# Designing an antibody against a lysine-rich helical surface

The target is a protein from Dissulfuribacter thermophilus annotated as a beta-lactamase, the name given to enzymes that break down beta-lactam antibiotics. The sequence shown may be one domain of it.

Target sequence: MFGLGVSQDYAKAAYWYQKAAEKEDPDAMYYLAFMYHLGHGVSQDYAKAFYWYQKAAEKGEPKAMNSLGSMYKLGHGVSQDYAKAVYWYRKAAELGDSWAMYHLGQMYENGQGVPQSYEKAVYWYRKAAELGNKTAKAKLQRDKKKY

The binder is an antibody Fv, with a heavy chain (HC) and a light chain (LC), each numbered sequentially from its first residue.

Starting binder, HC then LC: VH: EVKLEESGGGLVQPGGSMKLSCAASGFFISEYDIDWVRQSPEKGLEWVAEIIIYDDGVAIHYAESVKGRFTVSRDDSKSSVYLQMNSLRAEDTGIYYCSGNSYRYWGQGTLVTVSA VL: QVVLTQSPGIMSASPGEKVTITCSASSSVEWMYWFQQKPGTSPKLWIYSTSKLASGVPARFRGSGSGTSYSLTISRMEAEDAATYYCQQDDYYPETFGGGTKLEIK

The two are predicted to dock like this:
């Protein structure tokens, strides 16, 4: 991405990701979904974001599985469903996605889709931190007393 | 290709202000953490500040030596993170790097010289 | 603040030699990170989470340690390994770096 007008560069990026996603490139599917999710280069559209995240997740993209979990957690583009959020976060976490490990920790901390457990939350935050996830590290430091 | 590029460095007098930019390409700036790290002969590598994804927004942390004087901000529409530096001191002199995705990406650095 | 002390500050090694650089923390940390920097370039993440090699790092590098004592080891020195190596921790704010070890080729 380059040149004047960063929003124009996002529109060009969305065009190229669309073409690559139509050829079933999982990374392109993920980034196209991400652009619809946030409204970068395209108008924000949770239904399209959900569609492309699902396609990328079917291709085994762990980042898409993590994002799909978040869409179920928040009810964006799909009815809110904490059990499905946990399902997708766990699949992504088992593939080594540190953000999914962090989000799974949050599900345990808040008792969303699983029984509340600070011990299990810390377990998953520590696994994310072990992979270098700075957000998980910050969480462990800030909430050390709870754990 | 993922790139980070710092800009905005230069010469400034003590007590002055300067704003550094960190422009991202090849990824979305909101996707990863960004850290500011500076380097000088006297102090070596020194962590300055970070902006990380936290809960549903961001968290920003500062080194004690810059807290209250430096401010980090992010503009997703410009794919950029900024470091606003106020009340600059001689000890703030150094090469300033932005780094992203838990230090996996680094810009080339921009030199800040604080001298009377 | 966790102070990281690297040893030695400067060292030389011949091609094929085993190299060990140490990093001592003033208090216990969980994970240590290592960066490589060559003159005129930015630091590069070399080892993360104590023992994991960053992308593109040759297998001759190894990170180890726990608590307050950590090390970076090169099993067989190569000319391209000549650089300054920094340890770093981010378990506690503020994040801190070691003073660096300049490794030179003989």

The site is mostly helical, with a few loop residues. One part is aromatic and greasy, including target Tyr10, Tyr31 and Phe34, and lies under the first HC loop. Another is rich in positive charge, including target Arg126, Lys134 and Lys137. In the starting model, HC Asp35, HC Glu50 and LC Glu95 form salt bridges with target Lys134, LC Asp90 does so with Lys137, and LC Glu30 with Arg126.

Structures and outcomes alike are computed, so real binding may differ from what these models predict. Each design below is compared with the working design, the best so far.

## HC phenylalanine 28 to valine, LC tyrosine 33 to lysine

Both edits fall in first CDR loops. Classify their joint effect on interface affinity: enhancing, neutral, or detrimental?

Detrimental, by prediction, and the working design stays as it was. HC Phe28 packs on target Tyr10, Tyr31, Phe34, Met35 and His40; the smaller valine reaches only Phe34 and Leu38. LC Tyr33 hydrogen-bonds to target Lys137, whereas lysine puts a like charge near it. Lost aromatic packing and charge repulsion may both contribute, but the pair can't be separated here.

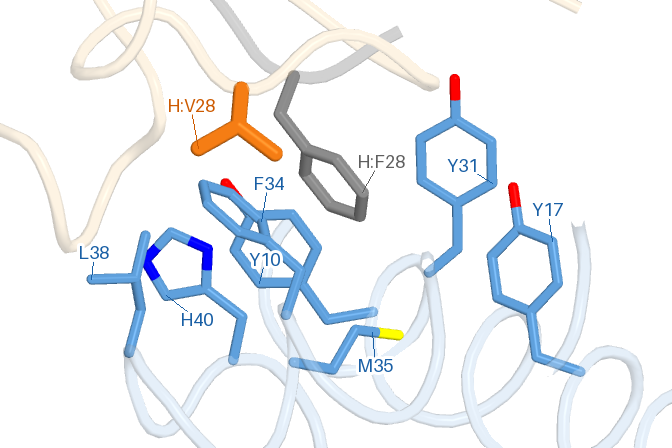
HC phenylalanine 28 to valine, old side chain gray and new one orange, with target residues including Tyr10, Tyr31 and Phe34 in blue. Each close-up shows one of several predicted models, with close polar atoms joined by dashes; the text goes by what most predictions agree on, which may be fewer bonds.

## HC isoleucine 52 to arginine

HC Ile52, in the second CDR loop, packs on target Lys134. Keep or toss arginine here, binding-wise?

Toss; predicted binding worsens, and isoleucine stays. Arginine touches more of the target, packing on Lys134, Thr135 and Ala138, and HC Asp55 gains a salt bridge with Lys73. But the new positive charge sits close to Lys134, and repulsion is the likely cost. Packing by HC Ile53 on target Trp99 also disappears.

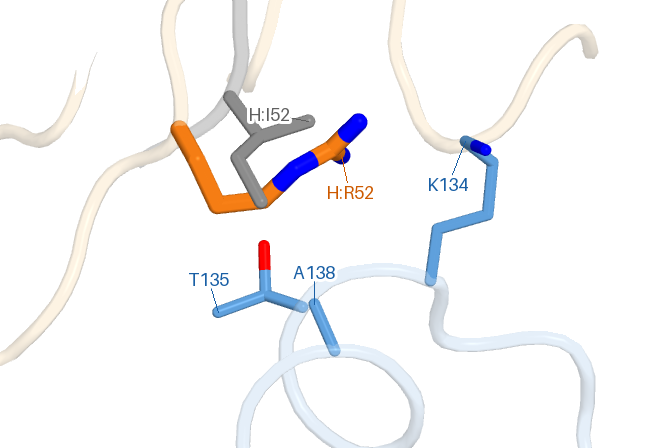
HC isoleucine 52 to arginine, beside target Lys134, Thr135 and Ala138.

## LC tyrosine 93 to leucine

LC Tyr93, in the third CDR loop, makes only slight contact with target Ala138 and Gln141. Would leucine be a gain or a loss for binding to the target?

A gain, the model predicts, and leucine is carried forward. It packs on target Arg142, perhaps because a compact greasy side chain suits the spot better than a bulky ring. Nearby, HC Glu50 gains a salt bridge with Arg142, and LC Glu30 a hydrogen bond to Gln141.

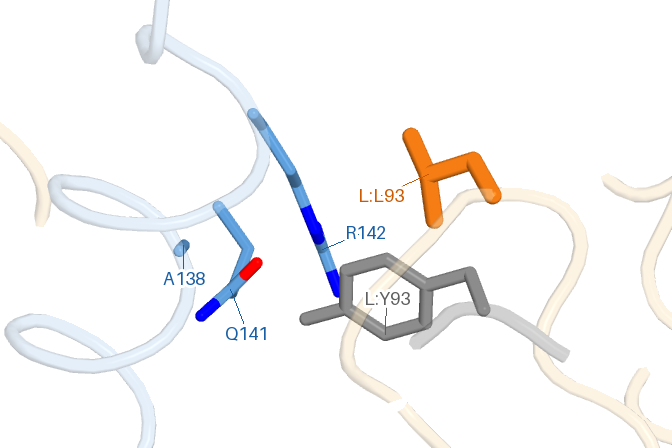
LC tyrosine 93 to leucine, near target Ala138, Gln141 and Arg142.

## HC tyrosine 54 to aspartate, LC glutamate 30 to glycine, LC tryptophan 31 to leucine, LC aspartate 91 to serine

HC Tyr54 packs on target Ala138 and Lys139 and hydrogen-bonds to Asp143. LC Glu30 pairs with Arg126, LC Trp31 packs across Ala129, Glu130, Lys137 and Gln141, and LC Asp91 packs on Gln141. Does changing all four compromise recognition of the target?

Yes, recognition is predicted to be severely compromised, and none of the four is kept. The model no longer places these residues reliably against the target, so there are no new contacts to read. Losing a charge partner and a large aromatic together is a plausible cause, though no single edit can be blamed.

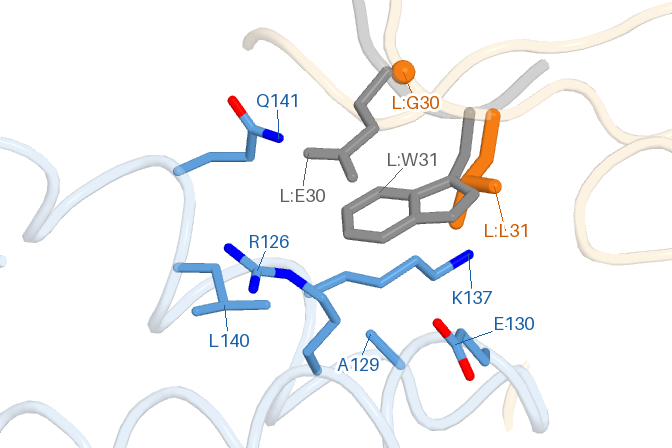
LC tryptophan 31 to leucine and LC glutamate 30 to glycine, with target residues including Arg126, Ala129, Lys137 and Gln141.

## HC isoleucine 52 to leucine, HC tyrosine 54 to glutamate, LC lysine 52 to asparagine, LC aspartate 90 to serine

If the binder carried these four edits, two in each chain, would its binding to the target get stronger?

Yes, it is predicted to get stronger, and all four join the working design. HC Leu52 packs on target Thr135 as well as Lys134. LC Asn52 replaces lysine's packing on Glu130 with a side-chain hydrogen bond to that residue's backbone. LC Ser90 trades a salt bridge with Lys137 for a hydrogen bond. HC Glu54 hardly touches the target, giving up tyrosine's contacts. The contacts don't show which edit helps, or whether all do.

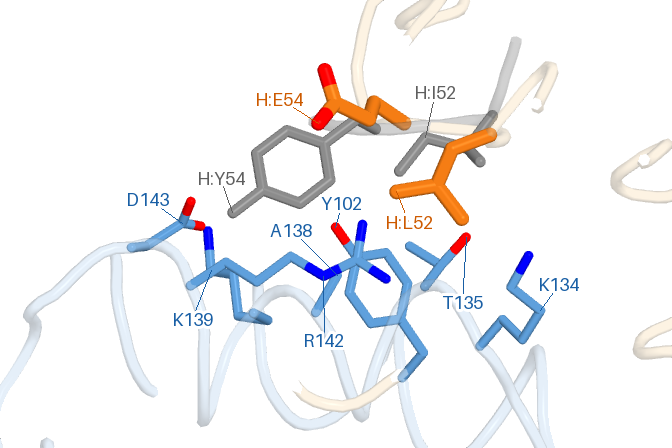
HC isoleucine 52 to leucine and HC tyrosine 54 to glutamate, with target residues including Lys134, Thr135, Ala138 and Asp143.

## HC glutamate 50 to phenylalanine, HC leucine 52 to threonine

HC Glu50 bridges to target Lys134 and Arg142, and HC Leu52 packs beside it. Is this pair likely to make the binder stickier toward the target?

No, likely less sticky, by prediction, so both original residues stay. Phenylalanine still packs on Lys134 but, being uncharged, can't form either salt bridge. Threonine only grazes Trp99 and Thr135. Lost charge pairing is a likely factor, though the edits were tested together.

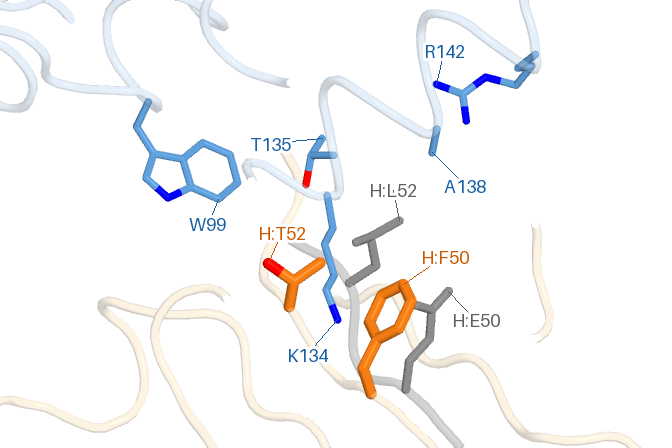
HC leucine 52 to threonine and HC glutamate 50 to phenylalanine, with target residues including Trp99, Lys134 and Arg142.

## HC glutamate 31 to alanine, HC leucine 52 to valine, LC glutamate 30 to serine, LC aspartate 91 to serine

HC Glu31 hydrogen-bonds to target Tyr30 and packs on Phe34. LC Glu30 holds Arg126 and Gln141, while LC Asp91 packs on Gln141 and hydrogen-bonds to Arg142 through its own backbone. Classify the combined effect on interface affinity: enhancing, neutral, or detrimental?

Detrimental, and by a large predicted margin; nothing is carried forward. The model again fails to settle on a trustworthy placement for the edited residues. Three acidic side chains vanish from a binder facing a positive surface, which may matter, but the shares remain unknown.

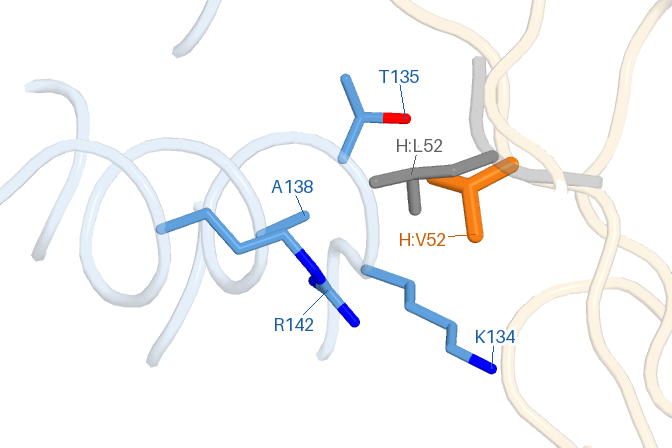
HC leucine 52 to valine, with target Lys134, Thr135, Ala138 and Arg142.

## HC glycine 26 to leucine

HC Gly26, at the start of the first CDR loop, just brushes target Tyr31. Keep or toss leucine, binding-wise?

Either. Predicted binding is about the same, and the working design keeps glycine. Leucine packs on Tyr31 and the binder shifts in the model. HC Tyr32 and Asp33 now pack on Trp99, but HC Phe28 loses Tyr31 and Met35, and HC Leu52 loses Lys134. Gains and losses may roughly cancel.

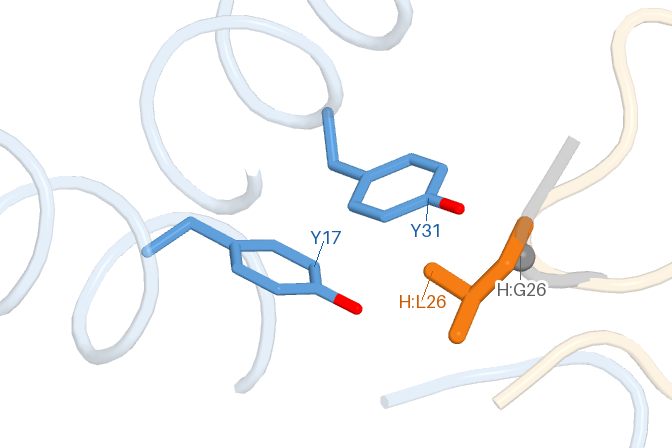
HC glycine 26 to leucine, with the old binder laid onto the new pose, near target Tyr17 and Tyr31.

## LC tyrosine 33 to arginine

LC Tyr33 now makes only light contact with target Gly132 and Lys137. Would arginine be a gain or a loss for binding to the target?

A loss, the model predicts, and tyrosine stays. Arginine brings its positive charge close to Lys137, so repulsion is the likely reason. LC Ser49 gains side-chain hydrogen bonds to Lys137 and the backbone of Gly132, but these evidently don't compensate.

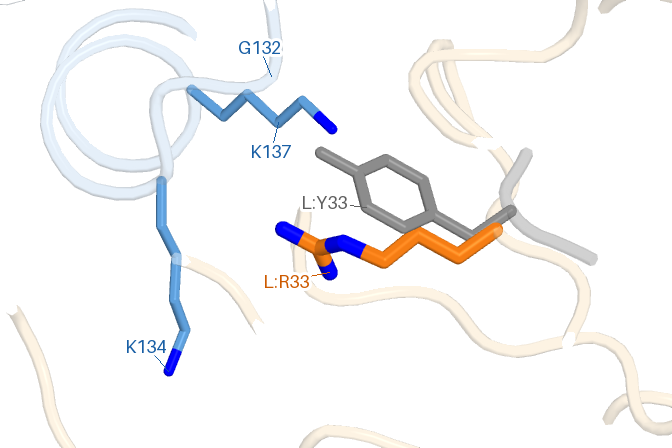
LC tyrosine 33 to arginine, near target Gly132, Lys134 and Lys137.

## HC serine 30 to glutamate, LC serine 49 to tyrosine

HC Ser30 lightly touches target Phe34 and Leu38. LC Ser49 hydrogen-bonds through its side chain to the backbone of Ala129 and Glu130. Does this pair compromise recognition of the target?

Yes, recognition is predicted to be compromised, and both serines remain. HC Glu30 actually gains packing on Leu38 and a hydrogen bond to His40. LC Tyr49 keeps contact with Glu130 but loses the backbone hydrogen bonds. Elsewhere, LC Tyr92 loses Gln141 and LC Glu95 loses its salt bridge with Arg142. The bulkier tyrosine may disturb the light-chain side, but the pair leaves that open.

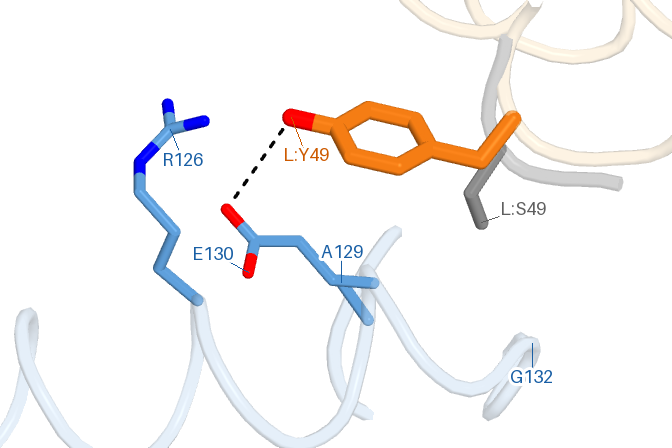
LC serine 49 to tyrosine, near target Arg126, Ala129, Glu130 and Gly132.

## HC phenylalanine 28 to methionine

If the binder carried methionine in place of this aromatic, would its binding to the target get stronger?

No, predicted binding would stay about the same, and phenylalanine is retained. Methionine packs on target Phe34, His37 and Leu38, and the pose shifts. HC Asp33 gains a side-chain hydrogen bond to the backbone of Thr135, while HC Leu52 loses its packing on Lys134. Methionine is also large and greasy, which may be why it substitutes well.

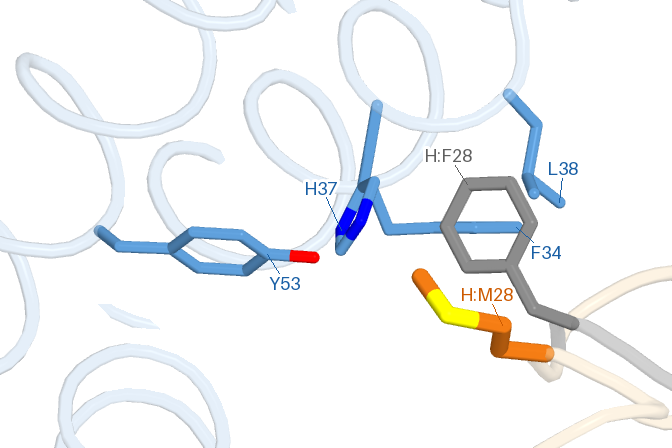
HC phenylalanine 28 to methionine, with the old binder laid onto the new pose, near target Phe34, His37, Leu38 and Tyr53.

## HC phenylalanine 28 to methionine, LC leucine 93 to threonine

The methionine edit returns, now joined by a change at LC Leu93, which packs on target Arg142. Is the pair likely to make the binder stickier toward the target?

No, likely less sticky, by prediction, and neither edit is kept. Methionine makes the same contacts as it does alone, where it is neutral, so suspicion falls on threonine. Smaller and more polar than leucine, it loses Arg142 and only skims Gln141.

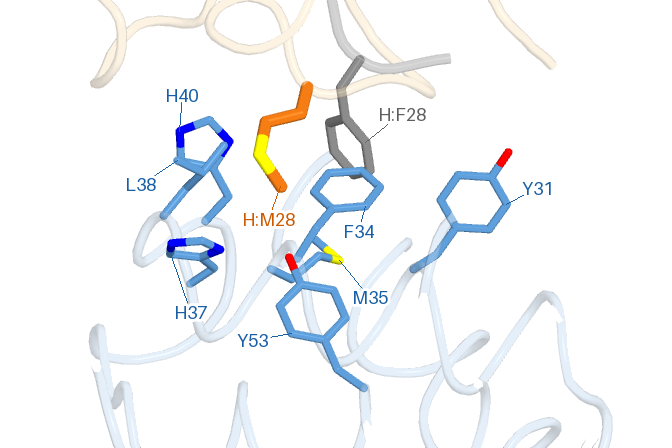
HC phenylalanine 28 to methionine, with target residues including Tyr31, Phe34, His37 and Leu38.

## HC phenylalanine 28 to tyrosine, LC tyrosine 92 to arginine

LC Tyr92 packs on and hydrogen-bonds to target Gln141. Classify the pair's effect on interface affinity: enhancing, neutral, or detrimental?

Detrimental, by prediction; the working design is unchanged. HC Tyr28 still packs on Tyr31 and Phe34, exchanging Met35 for Leu38. LC Arg92 finds no lasting contact with the target. Losing the Gln141 contacts is the more visible change, though the added hydroxyl at HC 28 can't be cleared.

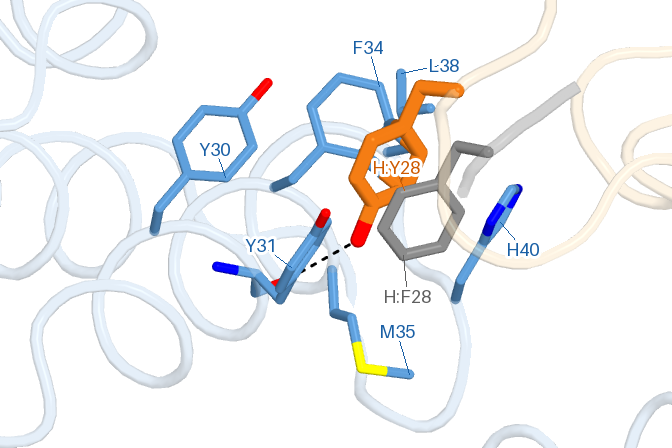
HC phenylalanine 28 to tyrosine, with target residues including Tyr31, Phe34, Met35 and Leu38.

## HC glycine 26 to leucine, LC tyrosine 33 to glutamate

The leucine edit returns, this time with an acid facing target Lys137. Keep or toss, binding-wise?

Keep; predicted binding improves, and both edits enter the working design. LC Glu33 forms a salt bridge with Lys137, and HC Leu26 packs on Phe2, Tyr17 and Tyr31. Since leucine alone is neutral, the opposite charge at LC 33 probably helps, either by itself or in combination with leucine.

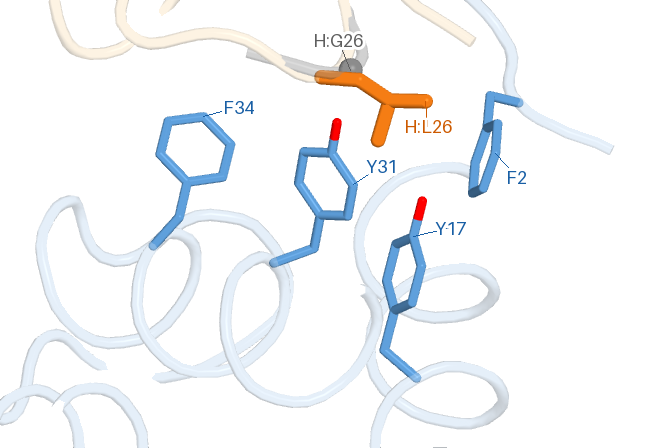
HC glycine 26 to leucine, with the old binder laid onto the new pose, near target Phe2, Tyr17, Tyr31 and Phe34.

## HC leucine 52 to valine

HC Leu52 now lies lightly against target Lys134, Thr135, Ala138 and Arg142. Would valine be a gain or a loss for binding to the target?

A loss, and a large one by prediction, so leucine stays. The shorter valine grazes only Lys134 and Thr135. HC Asp33 loses its hydrogen bonds to Thr135, and HC Glu50 its salt bridge with Arg142. Valine may fill the space less well, but such light contacts don't fully explain so large a drop.

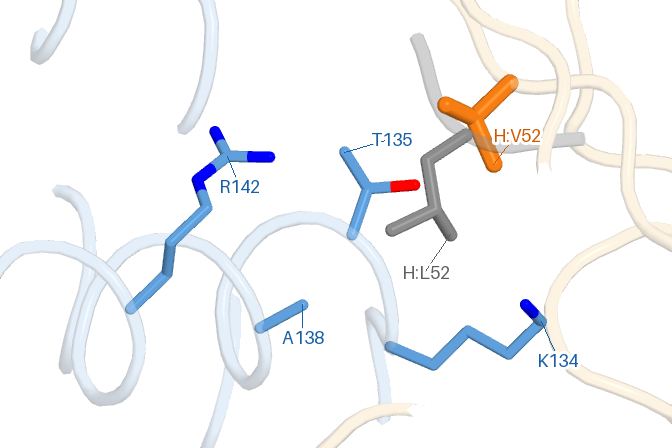
HC leucine 52 to valine, with target Lys134, Thr135, Ala138 and Arg142.

## LC serine 90 to aspartate

LC Ser90 packs on target Lys134 and hydrogen-bonds to Arg142 through its own backbone. Does aspartate compromise recognition of the target?

Yes, recognition is predicted to be compromised, and serine stays. Aspartate keeps both contacts and even adds a salt bridge with Lys137. However, LC Glu33 already pairs with that lysine, so a second acid may add little. Meanwhile HC Asp33 loses its hydrogen bonds to Thr135.

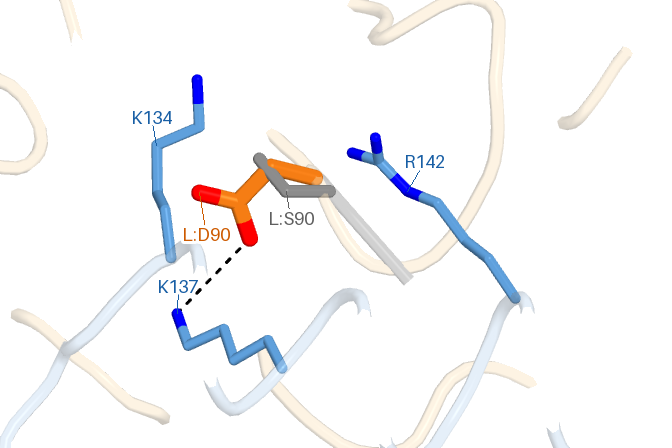
LC serine 90 to aspartate, near target Lys134, Lys137 and Arg142.

## The best design

The best design is the one that brought in HC Leu26 and LC Glu33, together with the edits kept earlier. It is predicted to bind far better than the starting binder.

Final binder, HC then LC: VH: EVKLEESGGGLVQPGGSMKLSCAASLFFISEYDIDWVRQSPEKGLEWVAEILIEDDGVAIHYAESVKGRFTVSRDDSKSSVYLQMNSLRAEDTGIYYCSGNSYRYWGQGTLVTVSA VL: QVVLTQSPGIMSASPGEKVTITCSASSSVEWMEWFQQKPGTSPKLWIYSTSNLASGVPARFRGSGSGTSYSLTISRMEAEDAATYYCQQSDYLPETFGGGTKLEIK

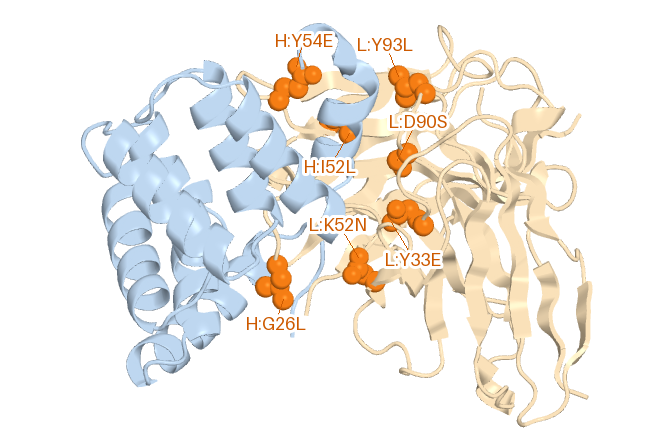
The whole final complex, target pale blue and binder pale orange, with side chains that differ from the start as orange spheres.

## What this target wants from a binder

The predictions favor acids facing the target's positive patch. In the final model, HC Asp35, HC Glu50 and LC Glu95 pair with Lys134, LC Glu30 with Arg126, and LC Glu33 with Lys137. Placement matters more than the number of acids: LC 90 does better as serine once LC Glu33 is present. Positive side chains at HC 52 and LC 33 are best avoided.

HC 52 favors leucine. Valine alone is much worse, and threonine also appears in a weaker pair. LC 93 favors leucine over tyrosine, and probably over threonine.

Under the first HC loop, position 28 wants a large greasy side chain, with phenylalanine and methionine predicted equal. Valine and tyrosine appear only in weaker pairs, so the case against them is less certain. Leucine at HC 26 is tolerated alone and sits well alongside LC Glu33.

LC Trp31, LC Tyr92 and LC Ser49 each touch the target in the final model, and designs that replace them fare worse. Those changes always came with others, so keeping these residues is the cautious choice rather than a proven need.